Mutational analysis of a minibinder against a phosphotyrosine protein phosphatase I domain

The target is a phosphotyrosine protein phosphatase I domain-containing protein from the Terrabacteria group. Its site comprises a helical segment and the loops on either side, and the binder is a three-helix miniprotein of 63 residues. All structures and binding effects described here are computed, and none is an experimental measurement.

Target sequence: MMKTVVFLCPHNAAKSVIAKAYFDKLIDEKKLDFVATSSGTEPGKAVSPQVVQLMNEENIDVSHHVPRSVTTEELQSAWKIVSLGCDVNKLGSFREKMEAWDDIPPPSHDLIGARDAIRCRIETLVEEIEPT

Starting binder sequence: GPRERARAIVRRVYVERFGSVEGLDEYFDEFLAWLERFGIRLDDLDDDRLAAYFEVFLEIRRR

Modelled complex:
């Protein structure tokens, strides 16, 4: 049975998109029975063009992603919810499966720093969920 | 080709926003240059994503 990780940020146009991209890559490489989604509390219109450029340098195309609102069903079915800059109090009763990454700099101020911090957090998360 | 397809999509969004095609070619040329700056290729975007990126471009240009 596949477990779902939800990556949540305000606009679903930068942080959560980067996080899902790295998670998917590692899950695929390690053949883990997890899936990921990303969504936003105030979704934008498109993935940030700066994020598209950055991820293309790593051969990951995120330009096709359509930012979208998080749904209650998505949160209810999640095994884990990772909040990247969302107000956790707005998520109500889902706090028990939430993990907040408060150490991610705003991508508008430090895109490379945000990418690096997210990658590090994703690597740690995948290590925690790996068997052995 | 890809440029002609893109112009048709951009024209639709532009006319919806501005009510005419006056100035469309200047906006379109600026938009293509903007996409190129970020390495975003027309071939990589479906119609919906292309329209969405033009809307983002318009928002940034307005500022």
């Amino acid at each position: 049975m596949m477990k779902t990780v939800v990556f949540l940020c305000p606009h679903n146009a930068a942080k959560s998109v980067i996080a899902k991209a790295y998670f998917d890559k590692l899950i695929d490489e390690k053949k883990l029975d997890f899936v990921a989604t990303s969504s936003g509390t105030e979704p934008g219109k498109a993935v940030s063009p700066q994020v598209v450029q950055l991820m293309n340098e790593e051969n990951i195309d995120v330009s096709h992603h359509v930012p979208r609102s998080v749904t209650t069903e998505e949160l209810q079915s999640a095994w884990k919810i990772v909040s990247l800059g969302c107000d956790v109090n707005k998520l109500g009763s889902f706090r028990e499966k939430m993990e907040a990454w408060d150490d991610i700099p705003p991508p508008s101020h430090d895109l490379i720093g945000a990418r690096d911090a997210i990658r590090c957090r994703i690597e740690t998360l995948v290590e925690e969920i790996e068997p052995t | 080709g890809p440029r002609e397809r893109a112009r048709a999509i951009v024209r639709r969004v532009y006319v919806e926003r501005f009510g005419s095609v006056e100035g469309l070619d200047e906006y379109f040329d600026e938009f293509l240059a903007w996409l190129e700056r970020f390495g975003i290729r027309l071939d990589d975007l479906d119609d919906d994503r292309l329209a969405a990126y033009f809307e983002v471009f318009l928002e940034i240009r307005r500022r």

In the starting model, binder helix 2 and the following loop lie against target P49, Q50, V52 and Q53, while helix 3 meets target loop residues K45, A46, V47, H64 and V66. Each candidate is made from, and compared with, the incumbent, meaning the best design so far.

(1) I40V and L45N alter the binder loop, where I40 packs against target P49 and V52, and L45 grazes target S63 and H64. For this candidate, predicted affinity falls sharply. No reliable bound arrangement emerges. Both mutations remove hydrophobic surface, which may loosen the loop, but their effects cannot be separated.

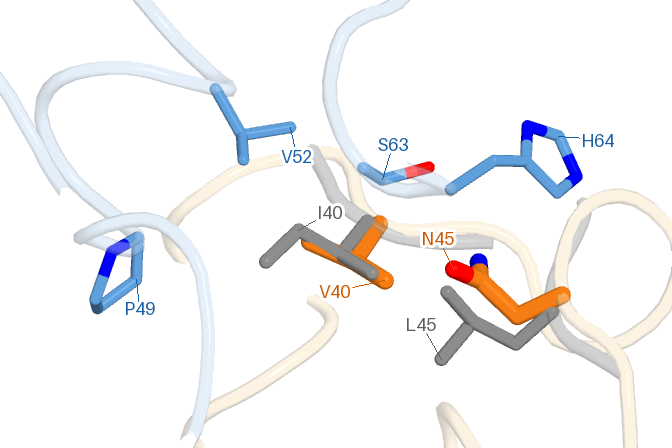
I40V and L45N overlaid on the earlier pose, with old side chains gray, new ones orange, and target P49, V52, S63 and H64 blue. The close-ups each come from a single predicted structure, whose polar contacts are dashed; the description keeps to bonds found in a majority of the models.

(2) A52G removes a methyl group in binder helix 3 that lightly touches target K45 and A46. The result is a much worse predicted binder, which cannot be placed with confidence. So slight a contact hardly explains this; glycine's low helix propensity is a likelier cause.

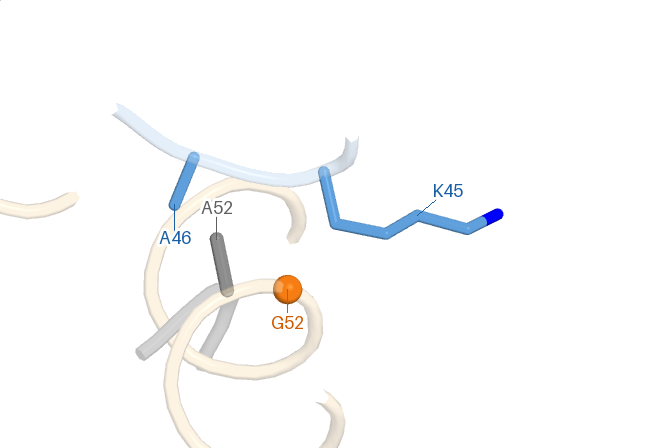
A52G beside target K45 and A46.

(3) W34F replaces a tryptophan in binder helix 2 that rests on target P49. The predicted outcome is a gain of affinity, and the candidate becomes the incumbent. Phenylalanine keeps the contact, and binder V56 now reaches the same proline. The smaller ring may let both helices settle more closely around it.

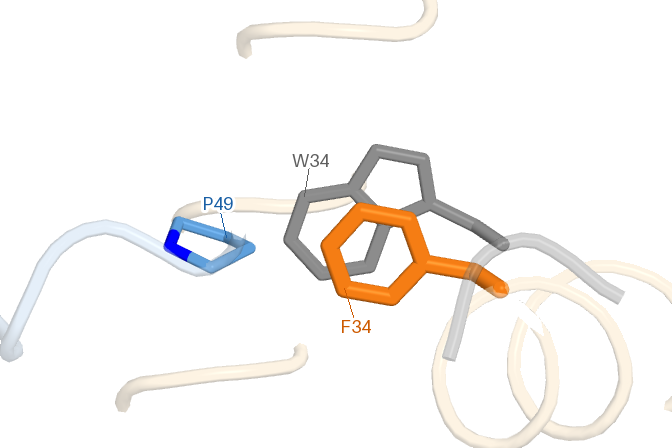
W34F beside target P49.

(4) F38H changes a ring in binder helix 2 that lies across target P49, Q50 and Q53. Relative to the incumbent, modelled affinity drops steeply. Histidine retains the first two contacts but loses target Q53, and the backbone hydrogen bond between binder R37 and that glutamine also disappears. A smaller, more polar ring seems unable to span this patch.

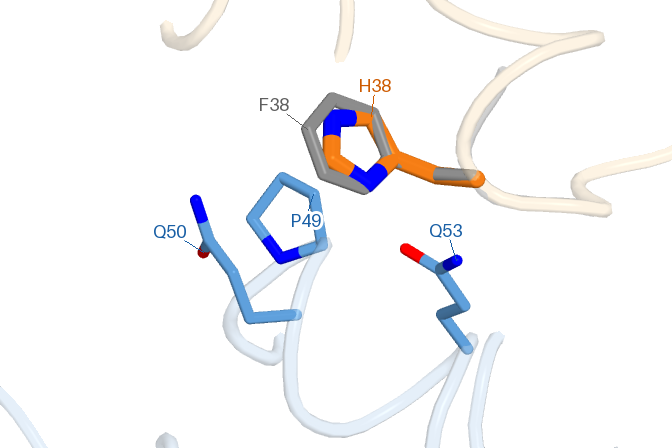
F38H with target P49, Q50 and Q53.

(5) F38Y is combined with D44N. Binder F38 covers target P49, Q50 and Q53, while loop residue D44 makes a backbone hydrogen bond with target H64 and sits near the like-charged target D61. The pair gives a better predicted binder and is carried forward with W34F. Tyrosine keeps all three packing contacts, and asparagine keeps the hydrogen bond without the negative charge. Relief of repulsion is a plausible reason, although neither mutation is tested alone.

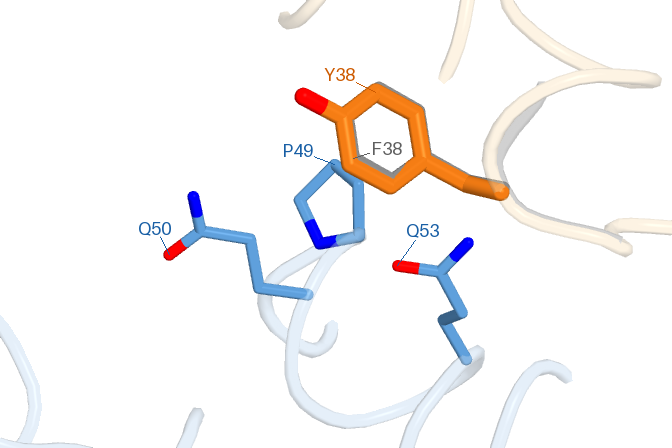
F38Y with target P49, Q50 and Q53.

(6) A52G is applied to the new incumbent, again at the alanine that brushes target K45 and A46. The prediction is a large loss of affinity. Glycine keeps those faint contacts, but binder Y53 stops packing against target V47 and instead touches target S63 and hydrogen-bonds to its backbone. Binder N44 loses its bond to target H64, and binder E55 gains packing with target K45. The methyl group may help hold helix 3 in position.

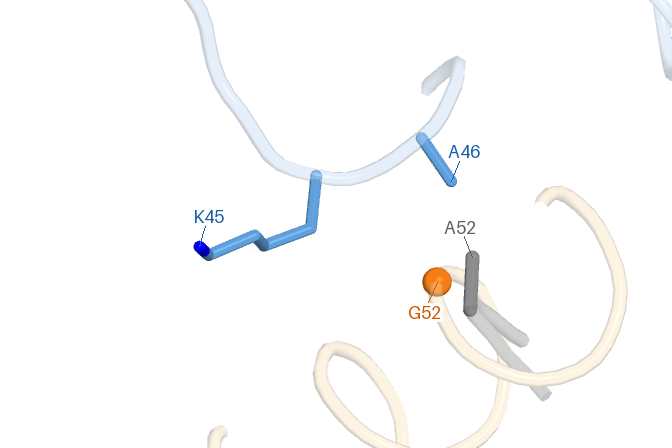
A52G near target K45 and A46.

(7) Y53Q replaces the tyrosine in binder helix 3 that lies on target A46 and V47 and hydrogen-bonds to the V47 backbone. For this variant, computed affinity falls far below the incumbent's, and no dependable complex is obtained. Glutamine can form hydrogen bonds, but presumably lacks the reach and flat surface needed against this target loop.

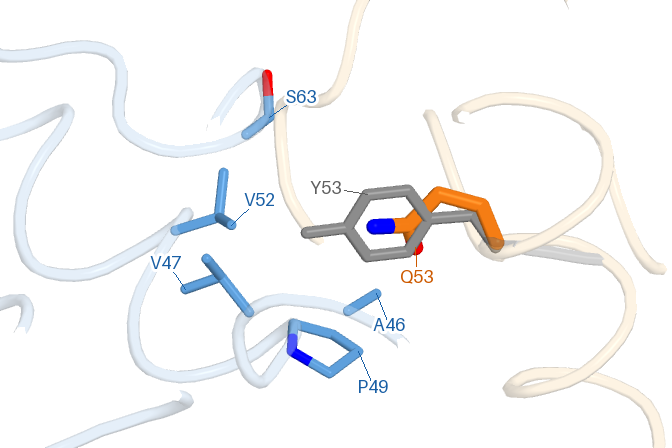
Y53Q overlaid on the earlier pose, with target A46, V47, P49, V52 and S63.

(8) P2L alters the start of binder helix 1, where proline has no persistent target contact. There is essentially no change in predicted binding, and the incumbent stays. Leucine likewise remains outside the interface.

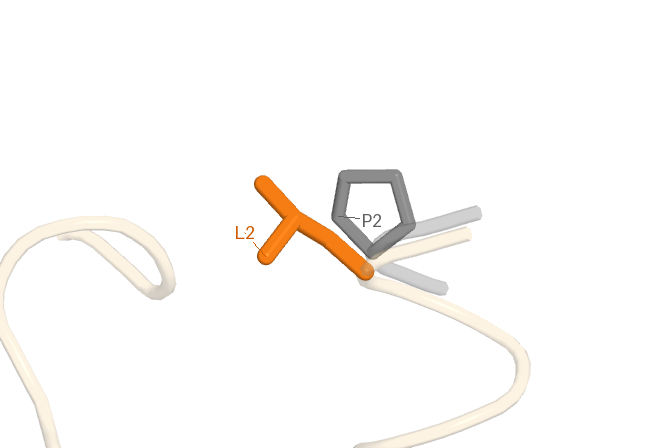
P2L, with no target residue close enough to draw.

(9) I9V shortens a side chain in binder helix 1 that does not engage the target. The expected outcome is about the same affinity, and the mutation is not kept. Valine adds no contact, and the fold apparently tolerates one less carbon here.

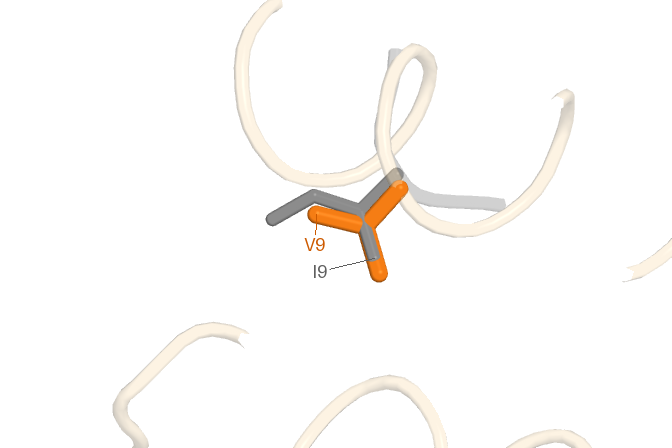
I9V, with no target residue nearby.

(10) F28L removes a ring in binder helix 2 that has no steady partner on the target. Predicted affinity stays roughly level, leaving the incumbent in place. Leucine also lies off the interface and probably preserves enough hydrophobic bulk.

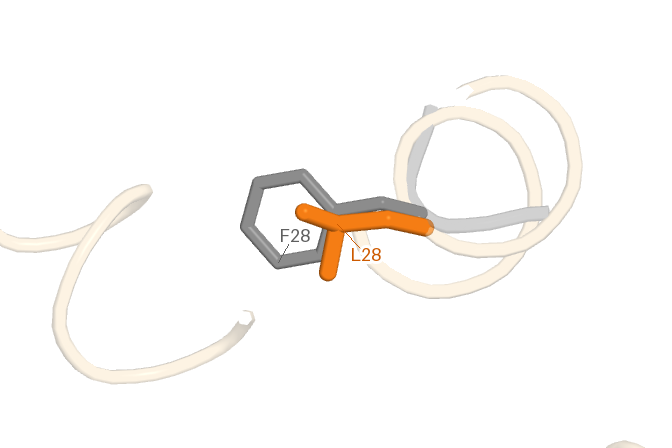
F28L, with no target residue in drawing range.

(11) D48E accompanies A52G in binder helix 3. D48 has no lasting target contact, and A52 skims target K45 and A46. Together they yield a far worse binder in the model. Both positions keep their contact patterns, and binder E55 gains packing with target K45. Binder Y53 again trades its packing against target V47 for a hydrogen bond to the target S63 backbone. The resemblance to candidate 6 suggests that glycine suffices to explain the loss.

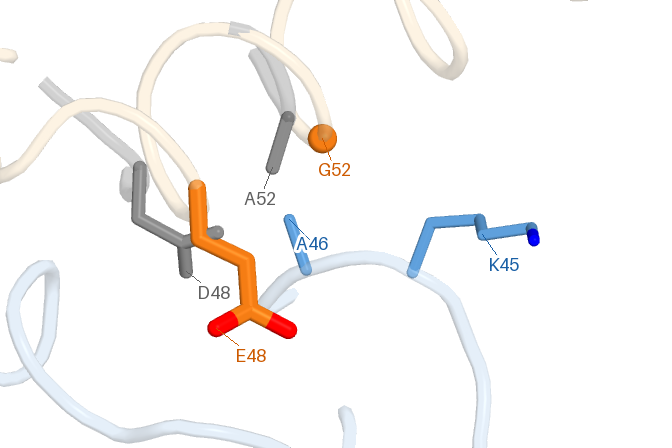
A52G and D48E with target K45 and A46.

(12) F18L is paired with Y53Q. Binder F18, in helix 1, makes no stable target contact, whereas Y53 engages target A46 and V47. The computed outcome is a large loss of affinity, with no well-defined binding mode. Y53Q does this by itself in candidate 7, so the effect of F18L remains unknown.

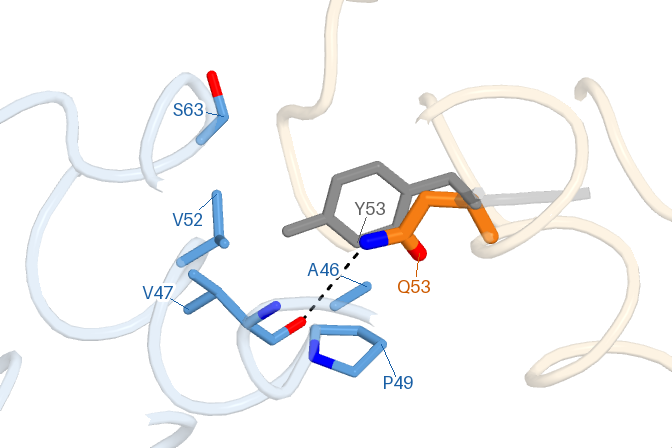
Y53Q with target A46, V47, P49, V52 and S63.

(13) E26R reverses a charge in binder helix 2 at a position without consistent target contact. Modelled affinity remains near that of the incumbent, which is retained. Arginine finds no partner on the target. The hydrogen bond between binder N44 and target H64 is lost, suggesting that it contributes little on its own.

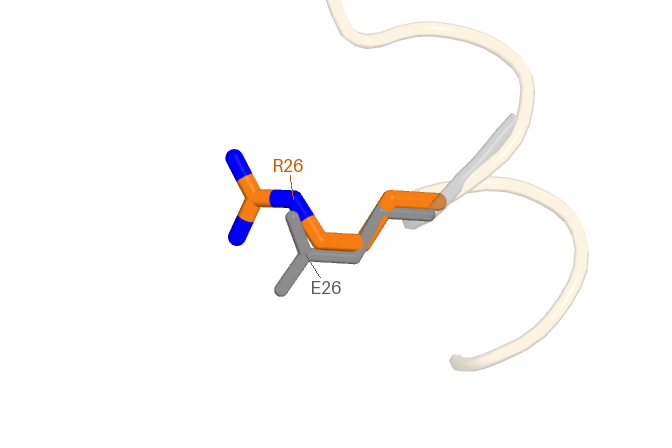
E26R, with no target residue near enough to show.

(14) D46S and Y53Q change a binder loop aspartate with no regular target contact and the tyrosine set against target A46 and V47. This is predicted to be a much weaker binder, and its placement is uncertain. Removal of the tyrosine is probably sufficient, and the serine offers no evident compensation.

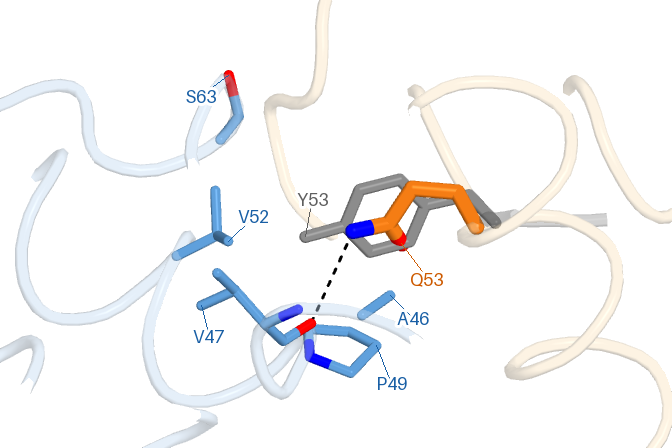
Y53Q near target A46, V47, P49, V52 and S63.

(15) I60E introduces a charge late in binder helix 3, where isoleucine has no sustained target contact. The predicted outcome is little change in affinity, and the mutation is not adopted. Glutamate just reaches target P49 and Q50, binder Y38 gains a hydrogen bond to target Q50, and binder Y53 adds packing with target P49. The contacts do not explain why these additions bring no benefit.

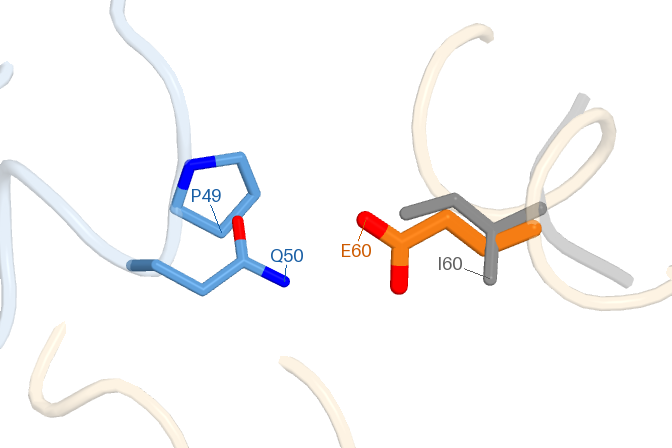
I60E with target P49 and Q50.

(16) Y38V replaces the binder ring spanning target P49, Q50 and Q53. For this candidate, expected affinity falls greatly. Valine loses all three contacts and makes only a backbone hydrogen bond with target N56. Binder I40 leaves target P49, binder N44 loses its bond to target H64, and binder Y53 shifts its packing from target V47 to S63. Taken with the histidine result, this suggests that a six-membered aromatic ring here seats the wider interface.

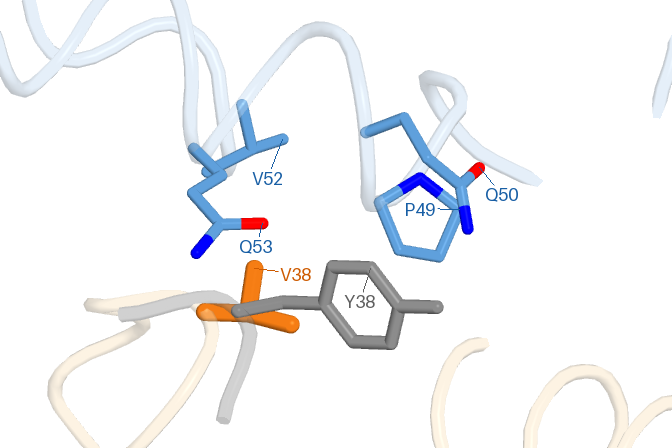
Y38V with target P49, Q50, V52 and Q53.

(17) A52G and Y53Q alter neighbors in binder helix 3, the first grazing target K45 and A46 and the second resting on target A46 and V47. The combination is a far poorer predicted binder, with no trustworthy pose. Each mutation is unfavorable alone, and together they likely weaken both the helix and its packing against the target.

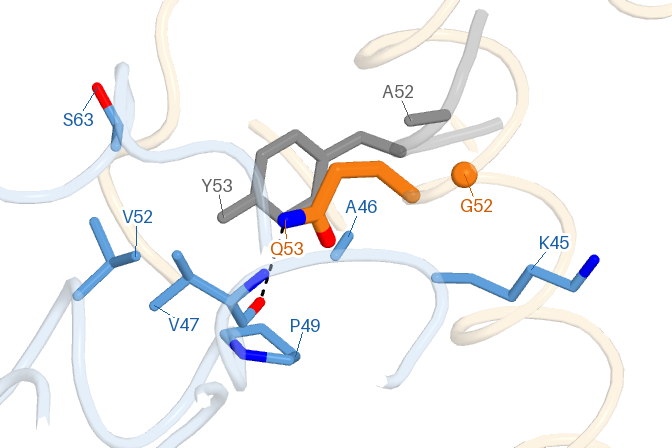
Y53Q and A52G with target K45, A46, V47, P49, V52 and S63.

(18) F34H changes the ring in binder helix 2 that sits on target P49. The modelled outcome is a large loss of affinity, and no convincing complex forms. Since tryptophan and phenylalanine both support this contact, histidine is probably too polar or too small to cover the proline.

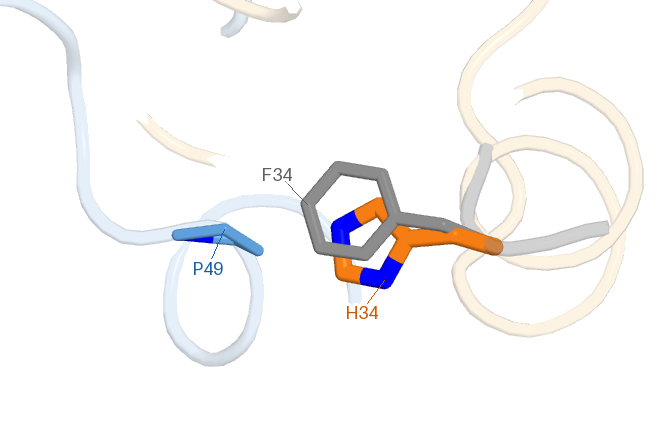
F34H overlaid on the earlier pose, with target P49.

The best design overall is candidate 5, which carries W34F, F38Y and D44N. It is predicted to bind far better than the starting design, and its interface is modelled with confidence.

Final binder sequence: GPRERARAIVRRVYVERFGSVEGLDEYFDEFLAFLERYGIRLDNLDDDRLAAYFEVFLEIRRR

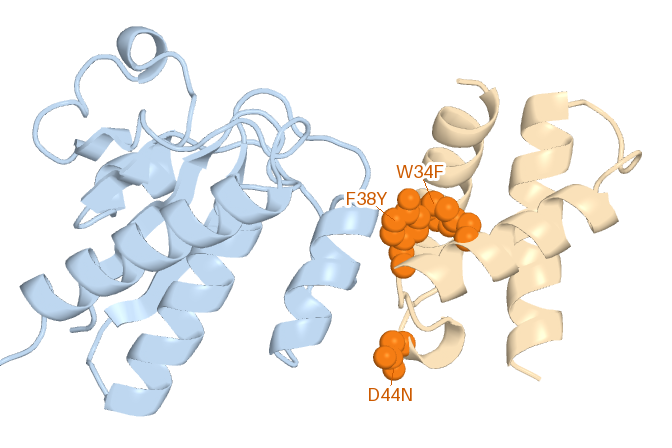
The final complex, with the target pale blue, the binder pale orange, and side chains that differ from the start as orange spheres.

The predictions favor a hydrophobic enclosure around target P49, formed by binder F34, Y38, I40 and V56. At binder position 34, phenylalanine is preferred to tryptophan. Position 38 suits phenylalanine or tyrosine, both of which extend to target Q53. On binder helix 3, the favored arrangement is tyrosine at 53, packing against target A46 and V47 and bonding to the V47 backbone, with alanine beside it at 52. Neutral asparagine at binder position 44 appears suitable near target D61, although it is assessed only alongside F38Y.

Other contacts in the final model are not probed by mutation. Binder R49 lies against target H64 and V66 and bonds to the target K45 backbone, and binder E55 forms a salt bridge with that lysine. Binder R37 and G39 make backbone hydrogen bonds with target Q53 and N56, respectively.

The mutations tried at binder positions 2, 9, 26, 28 and 60 make little predicted difference. The predictions disfavor histidine at 34 or 38, valine at 38, glycine at 52, glutamine at 53, and the joint reduction of hydrophobic bulk at 40 and 45.